Client: One glutamate on a target helix meets a threonine, a phenylalanine and an arginine from a single loop of my antibody Fv. The target is a flowering-plant protein annotated as angiotensin-converting enzyme 2, possibly one domain of it.

Target sequence: MGDSSSASYIHLVQHLIEKCLIFHMTKQECMRALSEHANIEPVITSTVWNELEKENKRFFEAYAQSLESKADDQMSEEETRQMIQKMISDSSKDSGD

Starting Fv: VH: QVQLQESGPGLVKPSQTLSLTCSFSGFPLDGTLYSLGWIRQPSGKGLEWLAHITLFNRIAYNPSLKSRLTISKDTSKNQVSLKITSVTAADTAVYFCAHIELTRNLRAYWGQGTLVTVSS VL: DIQMTQSTSSLSASVGDRVTITCRASQSVINLLNWYQQKPGKAVKLLIYYASNLQSGVPSRFSGSGSGTDYTLTISSLQQEDFATYFCQQGFSDLFTFGQGTKLEIK

Backbone model:
């Protein structure tokens, strides 16, 4: 009970980071996108990103290498906005549970 | 090459728990961003997504079935499992597991499916 | 959740015909949309991903188009092996949802 809203918020941030990773965003790009479109403080995004990185070192090593060769695979700014807005809308419904 | 193989009981009695396992190979579990999930298809009907679990262990369930579903992943065995509690005849279907690349391309790989019949 | 609607459940056509199958989403899915082929007793086969990209090994007579809420699968010259059921699927939301399917039958 006491930590369910904090855990729910962290799960939302993880979910949004997953979306940013799908579209080949850097950590800094993700921090900016979540701040601009989801009103998430960059320090929160950075903290969750760092924890994911600690738990998934091989993935993030491969991901960093892939960013150099796949820059053209990034979402447009409008696609990014739409995806983030959808995730927030879905999270509001889950929170109403 | 990506391969997925479903394994299930074939026949389950009403009110029991249906347990399914998917074994997979041909992709690194820790090197790509993925979703591993379960889809079902009742005879002559459409496809219904049930659940998925991501590389980061984030889980999503079909809301209409959420209270009866449990998905889990065992990376040491290259397996993903689904349990459905309190089954009825409405749960009779072919059950598929799928691997979905979580990239802009959303490429998907499916198993062959396993039939589960719920009958007395 | 996002509803995917294939308004035609069954479509009759002859070998050589151009066939168009449509899919409508209840909200924009920003091209995160796949098309699948399913034959009885066979595995589900990915044809088109990201609305318009042809999966490796799929014949070039298959193509996908559309954007936003409206998407189309086209088979430019129908072959005997193309008689099957076709499904669309969105991957925009966590609740991956499918169209009801369109069965393509021999006329």
């Amino acid at each position: 009970m006491g930590d369910s809203s904090s855990a729910s918020y962290i799960h939302l941030v993880q979910h949004l980071i997953e979306k940013c990773l799908i579209f080949h965003m850097t950590k800094q790009e993700c921090m900016r996108a979540l701040s601009e479109h989801a009103n998430i403080e960059p320090v929160i995004t950075s903290t969750v990103w760092n924890e994911l990185e600690k738990e998934n070192k091989r993935f993030f090593e491969a991901y960093a290498q892939s960013l150099e060769s796949k820059a053209d695979d990034q979402m447009s700014e409008e696609e990014t906005r739409q995806m983030i807005q959808k995730m927030i809308s879905d999270s509001s419904k889950d929170s109403g549970d | 090459q990506v391969q997925l193989q479903e394994s299930g009981p074939g026949l389950v009695k009403p009110s029991q728990t249906l347990s399914l396992t998917c074994s997979f190979s041909g992709f690194p579990l820790d090197g790509t961003l993925y979703s591993l999930g379960w889809i079902r298809q009742p005879s002559g009907k459409g496809l219904e997504w049930l659940a998925h679990i991501t590389l980061f262990n984030r889980i999503a369930y079909n809301p209409s079935l959420k209270s009866r579903l449990t998905i889990s992943k065992d990376t040491s065995k290259n397996q993903v499992s689904l349990k459905i509690t309190s089954v009825t005849a409405a749960d009779t279907a072919v059950y598929f597991c799928a691997h979905i690349e979580l990239t802009r391309n959303l490429r998907a790989y499916w198993g062959q499916g396993t039939l589960v019949t719920v009958s007395s | 959740d996002i509803q995917m609607t294939q308004s035609t459940s069954s479509l009759s056509a002859s070998v050589g015909d151009r066939v168009t199958i449509t899919c409508r989403a209840s909200q924009s899915v920003i091209n995160l949309l796949n098309w699948y082929q399913q034959k009885p007793g066979k595995a589900v086969k990915l044809l088109i991903y990201y609305a318009s990209n042809l999966q490796s090994g799929v014949p070039s007579r298959f193509s996908g188009s559309g954007s936003g809420t409206d998407y189309t699968l086209t088979i430019s010259s129908l072959q005997q092996e193309d008689f099957a059921t076709y499904f669309c699927q969105q991957g925009f939301s966590d609740l991956f949802t499918f169209g009801q399917g369109t069965k393509l039958e021999i006329k």

Consultant: That is target Glu18, facing CDR-H2. Numbering is sequential along each chain, and binder residues are marked VH or VL. All structures and binding outcomes here are computed predictions, not measurements. Each step is compared with the parent sequence, the best design so far.

Client: Do VH Thr103 to Ser and VL Gln27 to Asp together make a better or a worse binder?

Consultant: A better binder, by prediction, and both are carried forward. In CDR-L1, Gln27 rests against target Lys86, whereas the negative Asp forms a salt bridge with it. In CDR-H3, Thr and Ser alike only graze target Ile22, which gains a backbone hydrogen bond with VH Arg104 and loses contact with VH Leu33. Neither substitution can take the credit alone.

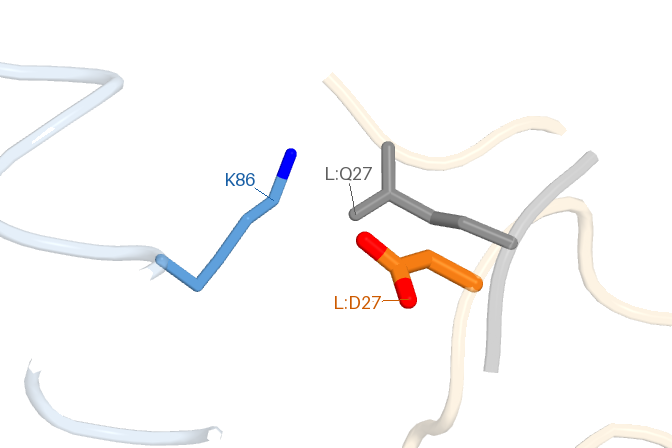
VL Gln27 to Asp, with the old side chain gray, the new one orange and target Lys86 blue. In every panel, a dashed line is a polar contact in that particular model; some don't hold up in repeat predictions, and the text doesn't count them.

Client: Would VH Arg104 to Lys be preferred over the parent sequence?

Consultant: No, neither is predicted to bind better, so Arg stays. At this CDR-H3 position, Lys still lies against target Phe23 and Asp73 and hydrogen-bonds to the Asp73 backbone. It loses the salt bridge to Asp73 and the backbone bond to target Ile22, apparently at little cost.

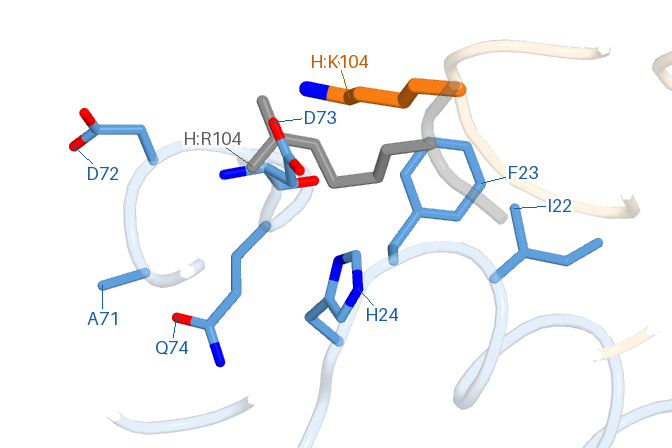
VH Arg104 to Lys, near target Ile22, Phe23 and Asp73.

Client: Would ordering VL Ile30 to Phe give me a better binder?

Consultant: Yes, a better one in the predictions, and Phe joins the parent sequence. In CDR-L1, Ile contacts target Met83, while Phe also reaches Phe23 and Gln82. The larger side chain plausibly covers more of this partly hydrophobic patch. Elsewhere, VH Leu55 meets target Asn56, VL Leu32 meets target Ile22, and VH Arg58 comes near the like charge of target Lys19.

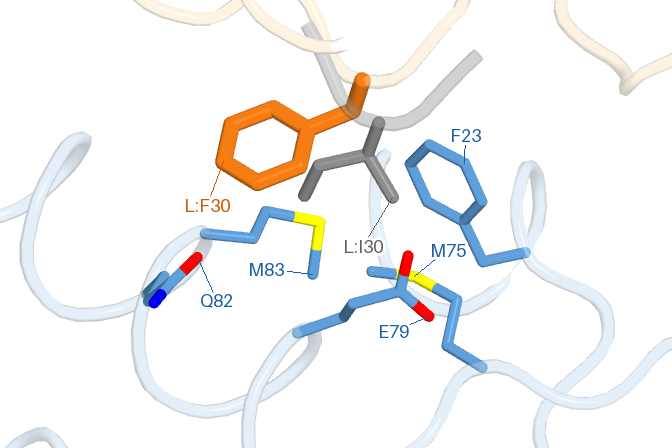
VL Ile30 to Phe, with target Phe23, Gln82 and Met83.

Client: Is VH Arg58 to Gly predicted to be an improvement?

Consultant: No, a step backward, so Arg remains. This CDR-H2 arginine leans on target His15 and forms a salt bridge with Glu18, while Gly makes no lasting contact. Losing those interactions seems to outweigh any relief from repulsion by target Lys19.

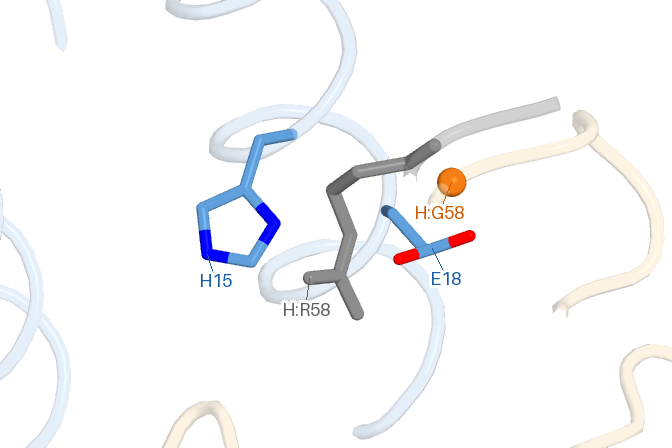
VH Arg58 to Gly, opposite target His15 and Glu18.

Client: Is VH Gly31 to Glu likely to make the binder stickier?

Consultant: No, predicted binding is unchanged, and Gly stays. In CDR-H1, Gly only brushes target Phe59 and Ala62, whereas Glu lies against target Arg58 and forms a salt bridge. VH Asp30 already pairs with that arginine, so a second acid may add little.

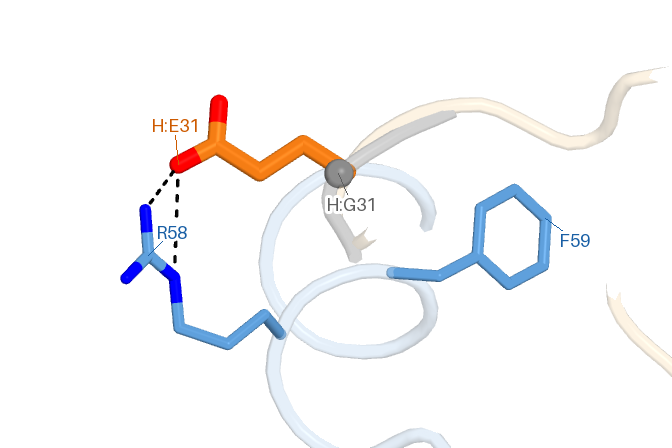
VH Gly31 to Glu, beside target Arg58 and Phe59.

Client: Does VH Asp30 to Asn make the binder better or worse?

Consultant: Neither; it is predicted to stay comparable, and Asp is kept. Asn gives up the salt bridge but still rests on target Arg58 and keeps the backbone hydrogen bond with target Phe59. Together with the previous step, this suggests that charge pairing matters little here.

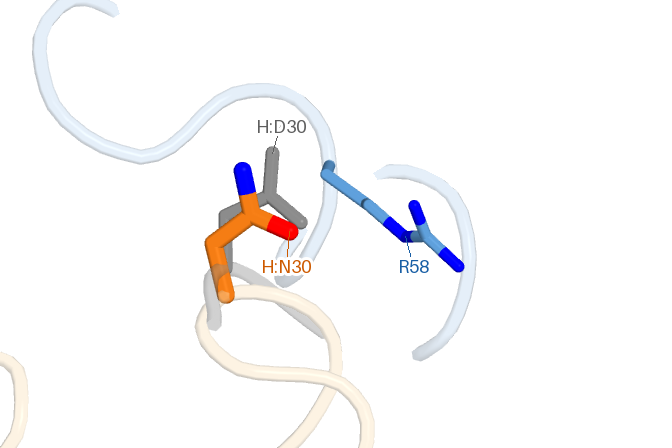
VH Asp30 to Asn, next to target Arg58.

Client: Would a variant with VL Phe30 to Leu and VL Phe92 to Leu be preferred?

Consultant: No, it is modelled as about equal, so both phenylalanines stay. VL Leu30 keeps target Phe23 and Met83 and trades Gln82 for Glu79. In CDR-L3, Leu92 keeps its backbone hydrogen bond to target Lys19 but loses the ring's packing against Lys19, Met83 and Lys86. VH Arg58 also no longer sits near that Lys19 charge. The pair is tolerated, though one substitution could be offsetting the other.

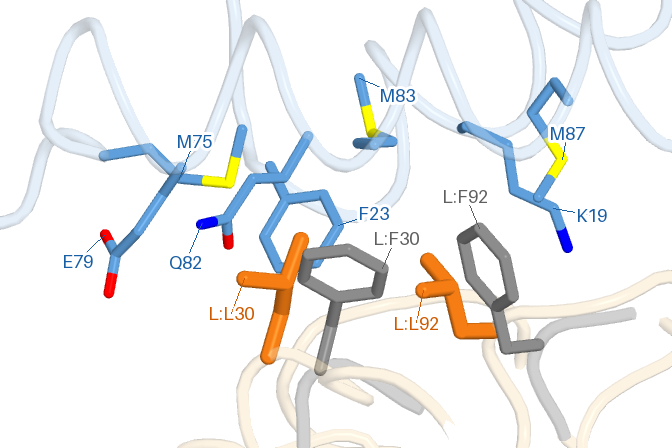
VL Phe30 to Leu and VL Phe92 to Leu, with target Lys19, Phe23, Glu79, Gln82 and Met83.

Client: With VL Phe30 now present, would ordering VH Arg104 to Lys give me a better binder?

Consultant: No, an equivalent one is expected, and Arg again stays. Both residues contact target Phe23 and hydrogen-bond to the Asp73 backbone. This time Lys makes a salt bridge with Asp73, where Arg packs against it. Either long, positive side chain seems to serve.

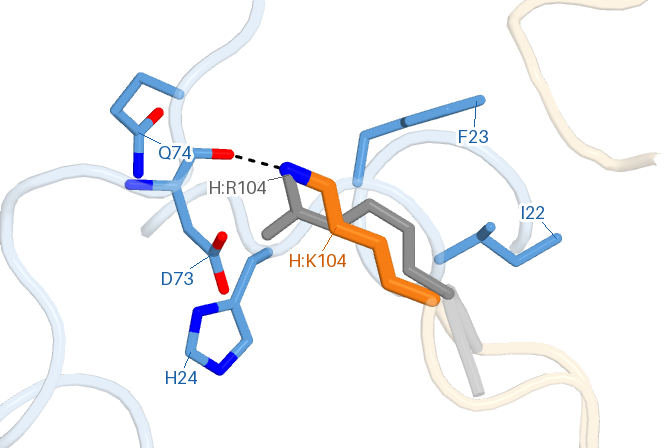
VH Arg104 to Lys, alongside target Phe23, Asp73 and Gln74.

Client: Is VL Phe92 to Trp predicted to improve on the parent sequence?

Consultant: No, it is a step backward, and Phe is retained. Trp keeps the backbone bond to target Lys19 and the contacts with Met83 and Lys86, and adds Phe23, Met87 and a hydrogen bond to Asp90. VL Phe30 also reaches target Lys86. Trp no longer packs against Lys19, but neither does Leu in the tolerated pair, so the contacts do not explain the result.

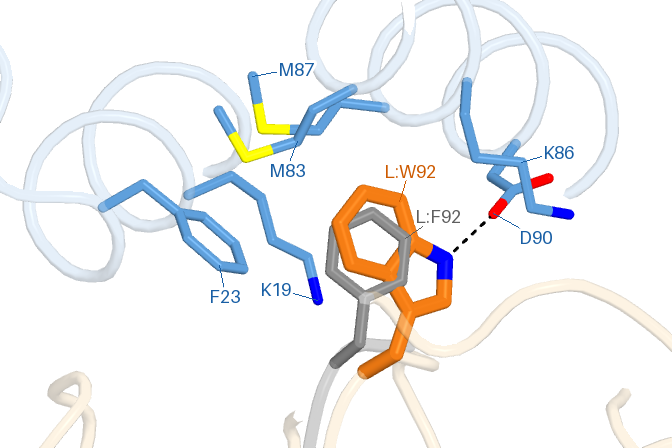
VL Phe92 to Trp, among target Lys19, Phe23, Met83, Lys86, Met87 and Asp90.

Client: Is VH Ser103 to Arg likely to make the binder stickier?

Consultant: No, it is predicted to be less sticky, so Ser stays. Ser hardly reaches target Ile22, while Arg hydrogen-bonds to target His24 and Ser66, and the VH Phe56 backbone gains a bond to target Gln14. Perhaps these bonds fail to repay the cost of confining a long, charged side chain and stripping away its water.

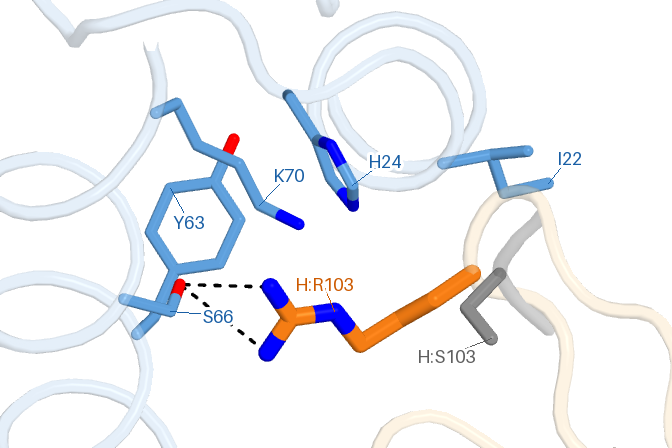
VH Ser103 to Arg, near target Ile22, His24 and Ser66.

Client: Do VL Asp27 to Ser and VL Phe30 to Ile make a better or a worse binder?

Consultant: A worse binder, as computed, and neither is kept. Ser loses the salt bridge and only skims target Lys86. Ile holds target Met83 and picks up Glu79, but loses Phe23 and Gln82. Packing also lapses between VL Leu32 and target Ile22, and between VL Phe92 and target Lys19. The earlier comparison of Ile with Phe suggests that VL position 30 contributes, but the share due to Ser is unknown.

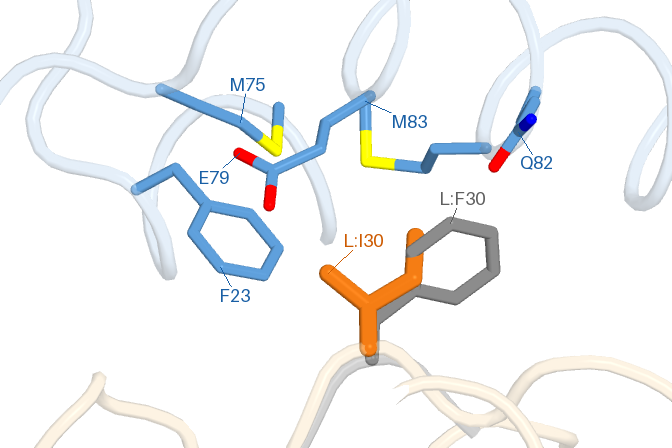
VL Phe30 to Ile, with target Phe23, Glu79, Gln82 and Met83.

Client: Would VL Asp94 to Gln be preferred for engaging the target?

Consultant: No, neither is predicted to bind better, and Asp remains. Both side chains sit against target His15 from CDR-L3, so that contact appears not to need a negative charge.

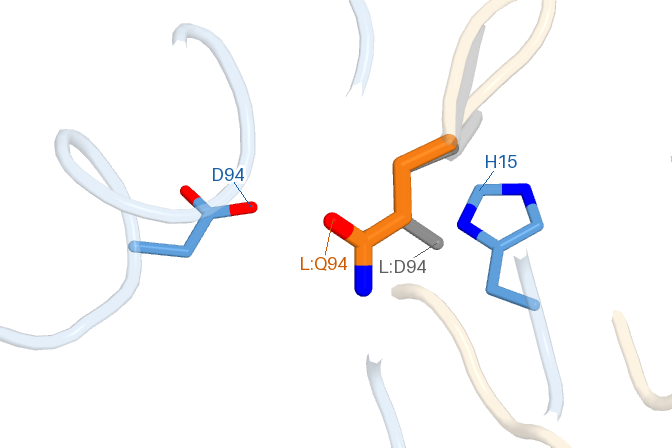
VL Asp94 to Gln, with target His15 and the target's own Asp94.

Client: Would ordering VL Asp27 to Asn give me a better binder?

Consultant: No, an equivalent one by prediction, so Asp stays. Asn still lies against target Lys86, without the salt bridge. That cautions against crediting the first step's gain to the charge pair.

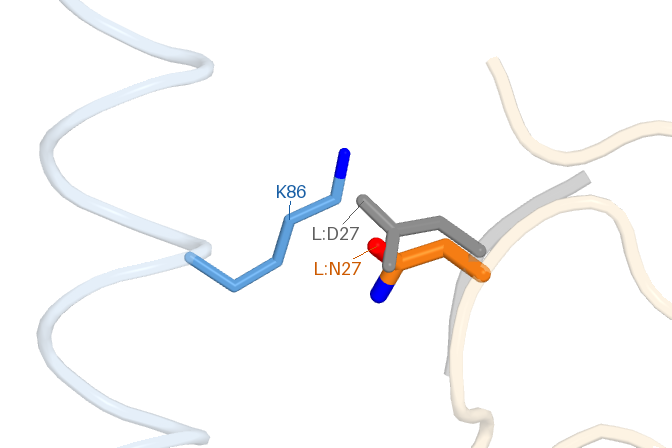
VL Asp27 to Asn, beside target Lys86.

Client: Is VH Phe56 to Val predicted to be an improvement?

Consultant: No, a step backward, and Phe is kept. The CDR-H2 ring nestles among target Glu18, Leu21, Leu52, Asn56, Phe59 and Phe60, whereas Val reaches only Leu52. It probably leaves this largely hydrophobic pocket underfilled, and a new contact between VH Leu33 and target Ile22 does not make up for it.

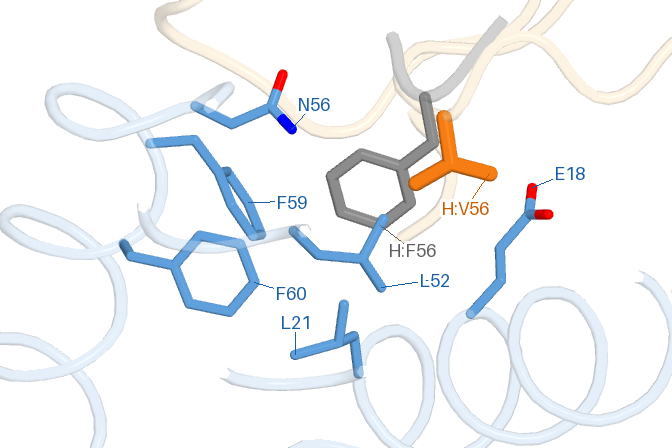
VH Phe56 to Val, among target Glu18, Leu21, Leu52, Asn56, Phe59 and Phe60.

Client: Is VL Gly91 to Leu likely to make the binder stickier?

Consultant: Yes, it is predicted to be stickier, and Leu is carried forward. In CDR-L3, Gly has no stable target contact, and Leu only grazes target Lys19. Elsewhere, VH Arg58 gains target His11 and Gln14 and is no longer close to Lys19, and the VH Ile59 backbone hydrogen-bonds to His11. Meanwhile VL Phe30 loses target Phe23, and VL Leu32 loses target Ile22. The benefit may be indirect, with Leu firming up its loop or shifting how the Fv sits.

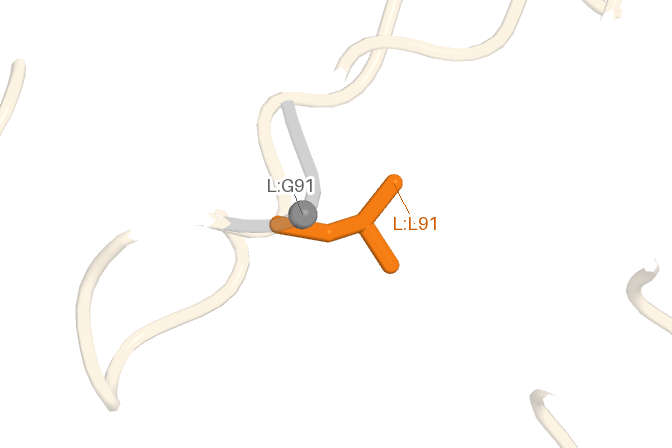
VL Gly91 to Leu, with no target residue close enough to be drawn.

Client: Which design ranks best overall?

Consultant: The one combining VH Thr103 to Ser with VL Gln27 to Asp, Ile30 to Phe and Gly91 to Leu. It is predicted to bind far better than the start, and its interface is modelled with confidence.

Its sequence: VH: QVQLQESGPGLVKPSQTLSLTCSFSGFPLDGTLYSLGWIRQPSGKGLEWLAHITLFNRIAYNPSLKSRLTISKDTSKNQVSLKITSVTAADTAVYFCAHIELSRNLRAYWGQGTLVTVSS VL: DIQMTQSTSSLSASVGDRVTITCRASDSVFNLLNWYQQKPGKAVKLLIYYASNLQSGVPSRFSGSGSGTDYTLTISSLQQEDFATYFCQQLFSDLFTFGQGTKLEIK

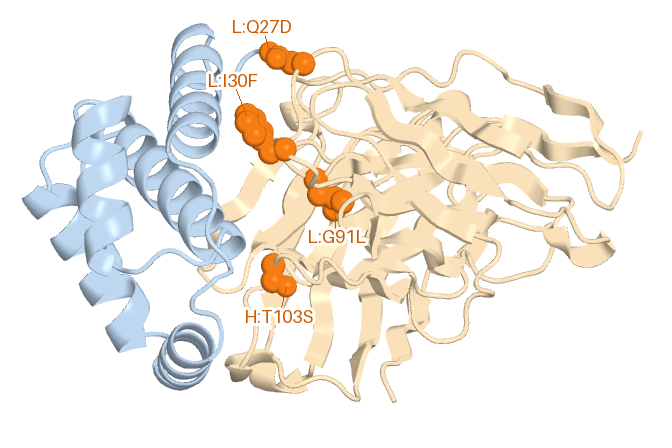
The whole final complex, with the target pale blue, the binder pale orange and the side chains that differ from the start as orange spheres.

Client: What does this target want from a binder?

Consultant: The predictions favor a large hydrophobic ring at VH 56, filling the pocket around target Leu21, Leu52 and Phe60, and Arg at VH 58, pairing with target Glu18. VH Thr54 also hydrogen-bonds to that glutamate, though no step varies it.

Near target Met83, they favor Phe over Ile at VL 30 and Phe over Trp at VL 92, while Leu at both positions together is tolerated. They also prefer Leu to Gly at VL 91, despite its scant direct contact.

Charge seems less important elsewhere. Amides can replace the acids at VH 30, VL 27 and VL 94 one at a time, and VH 104 accepts Arg or Lys. The predictions argue against cutting VH 56 down to Val or VH 58 to Gly, and against Arg at VH 103 or Trp at VL 92, where added contacts come with weaker predicted binding.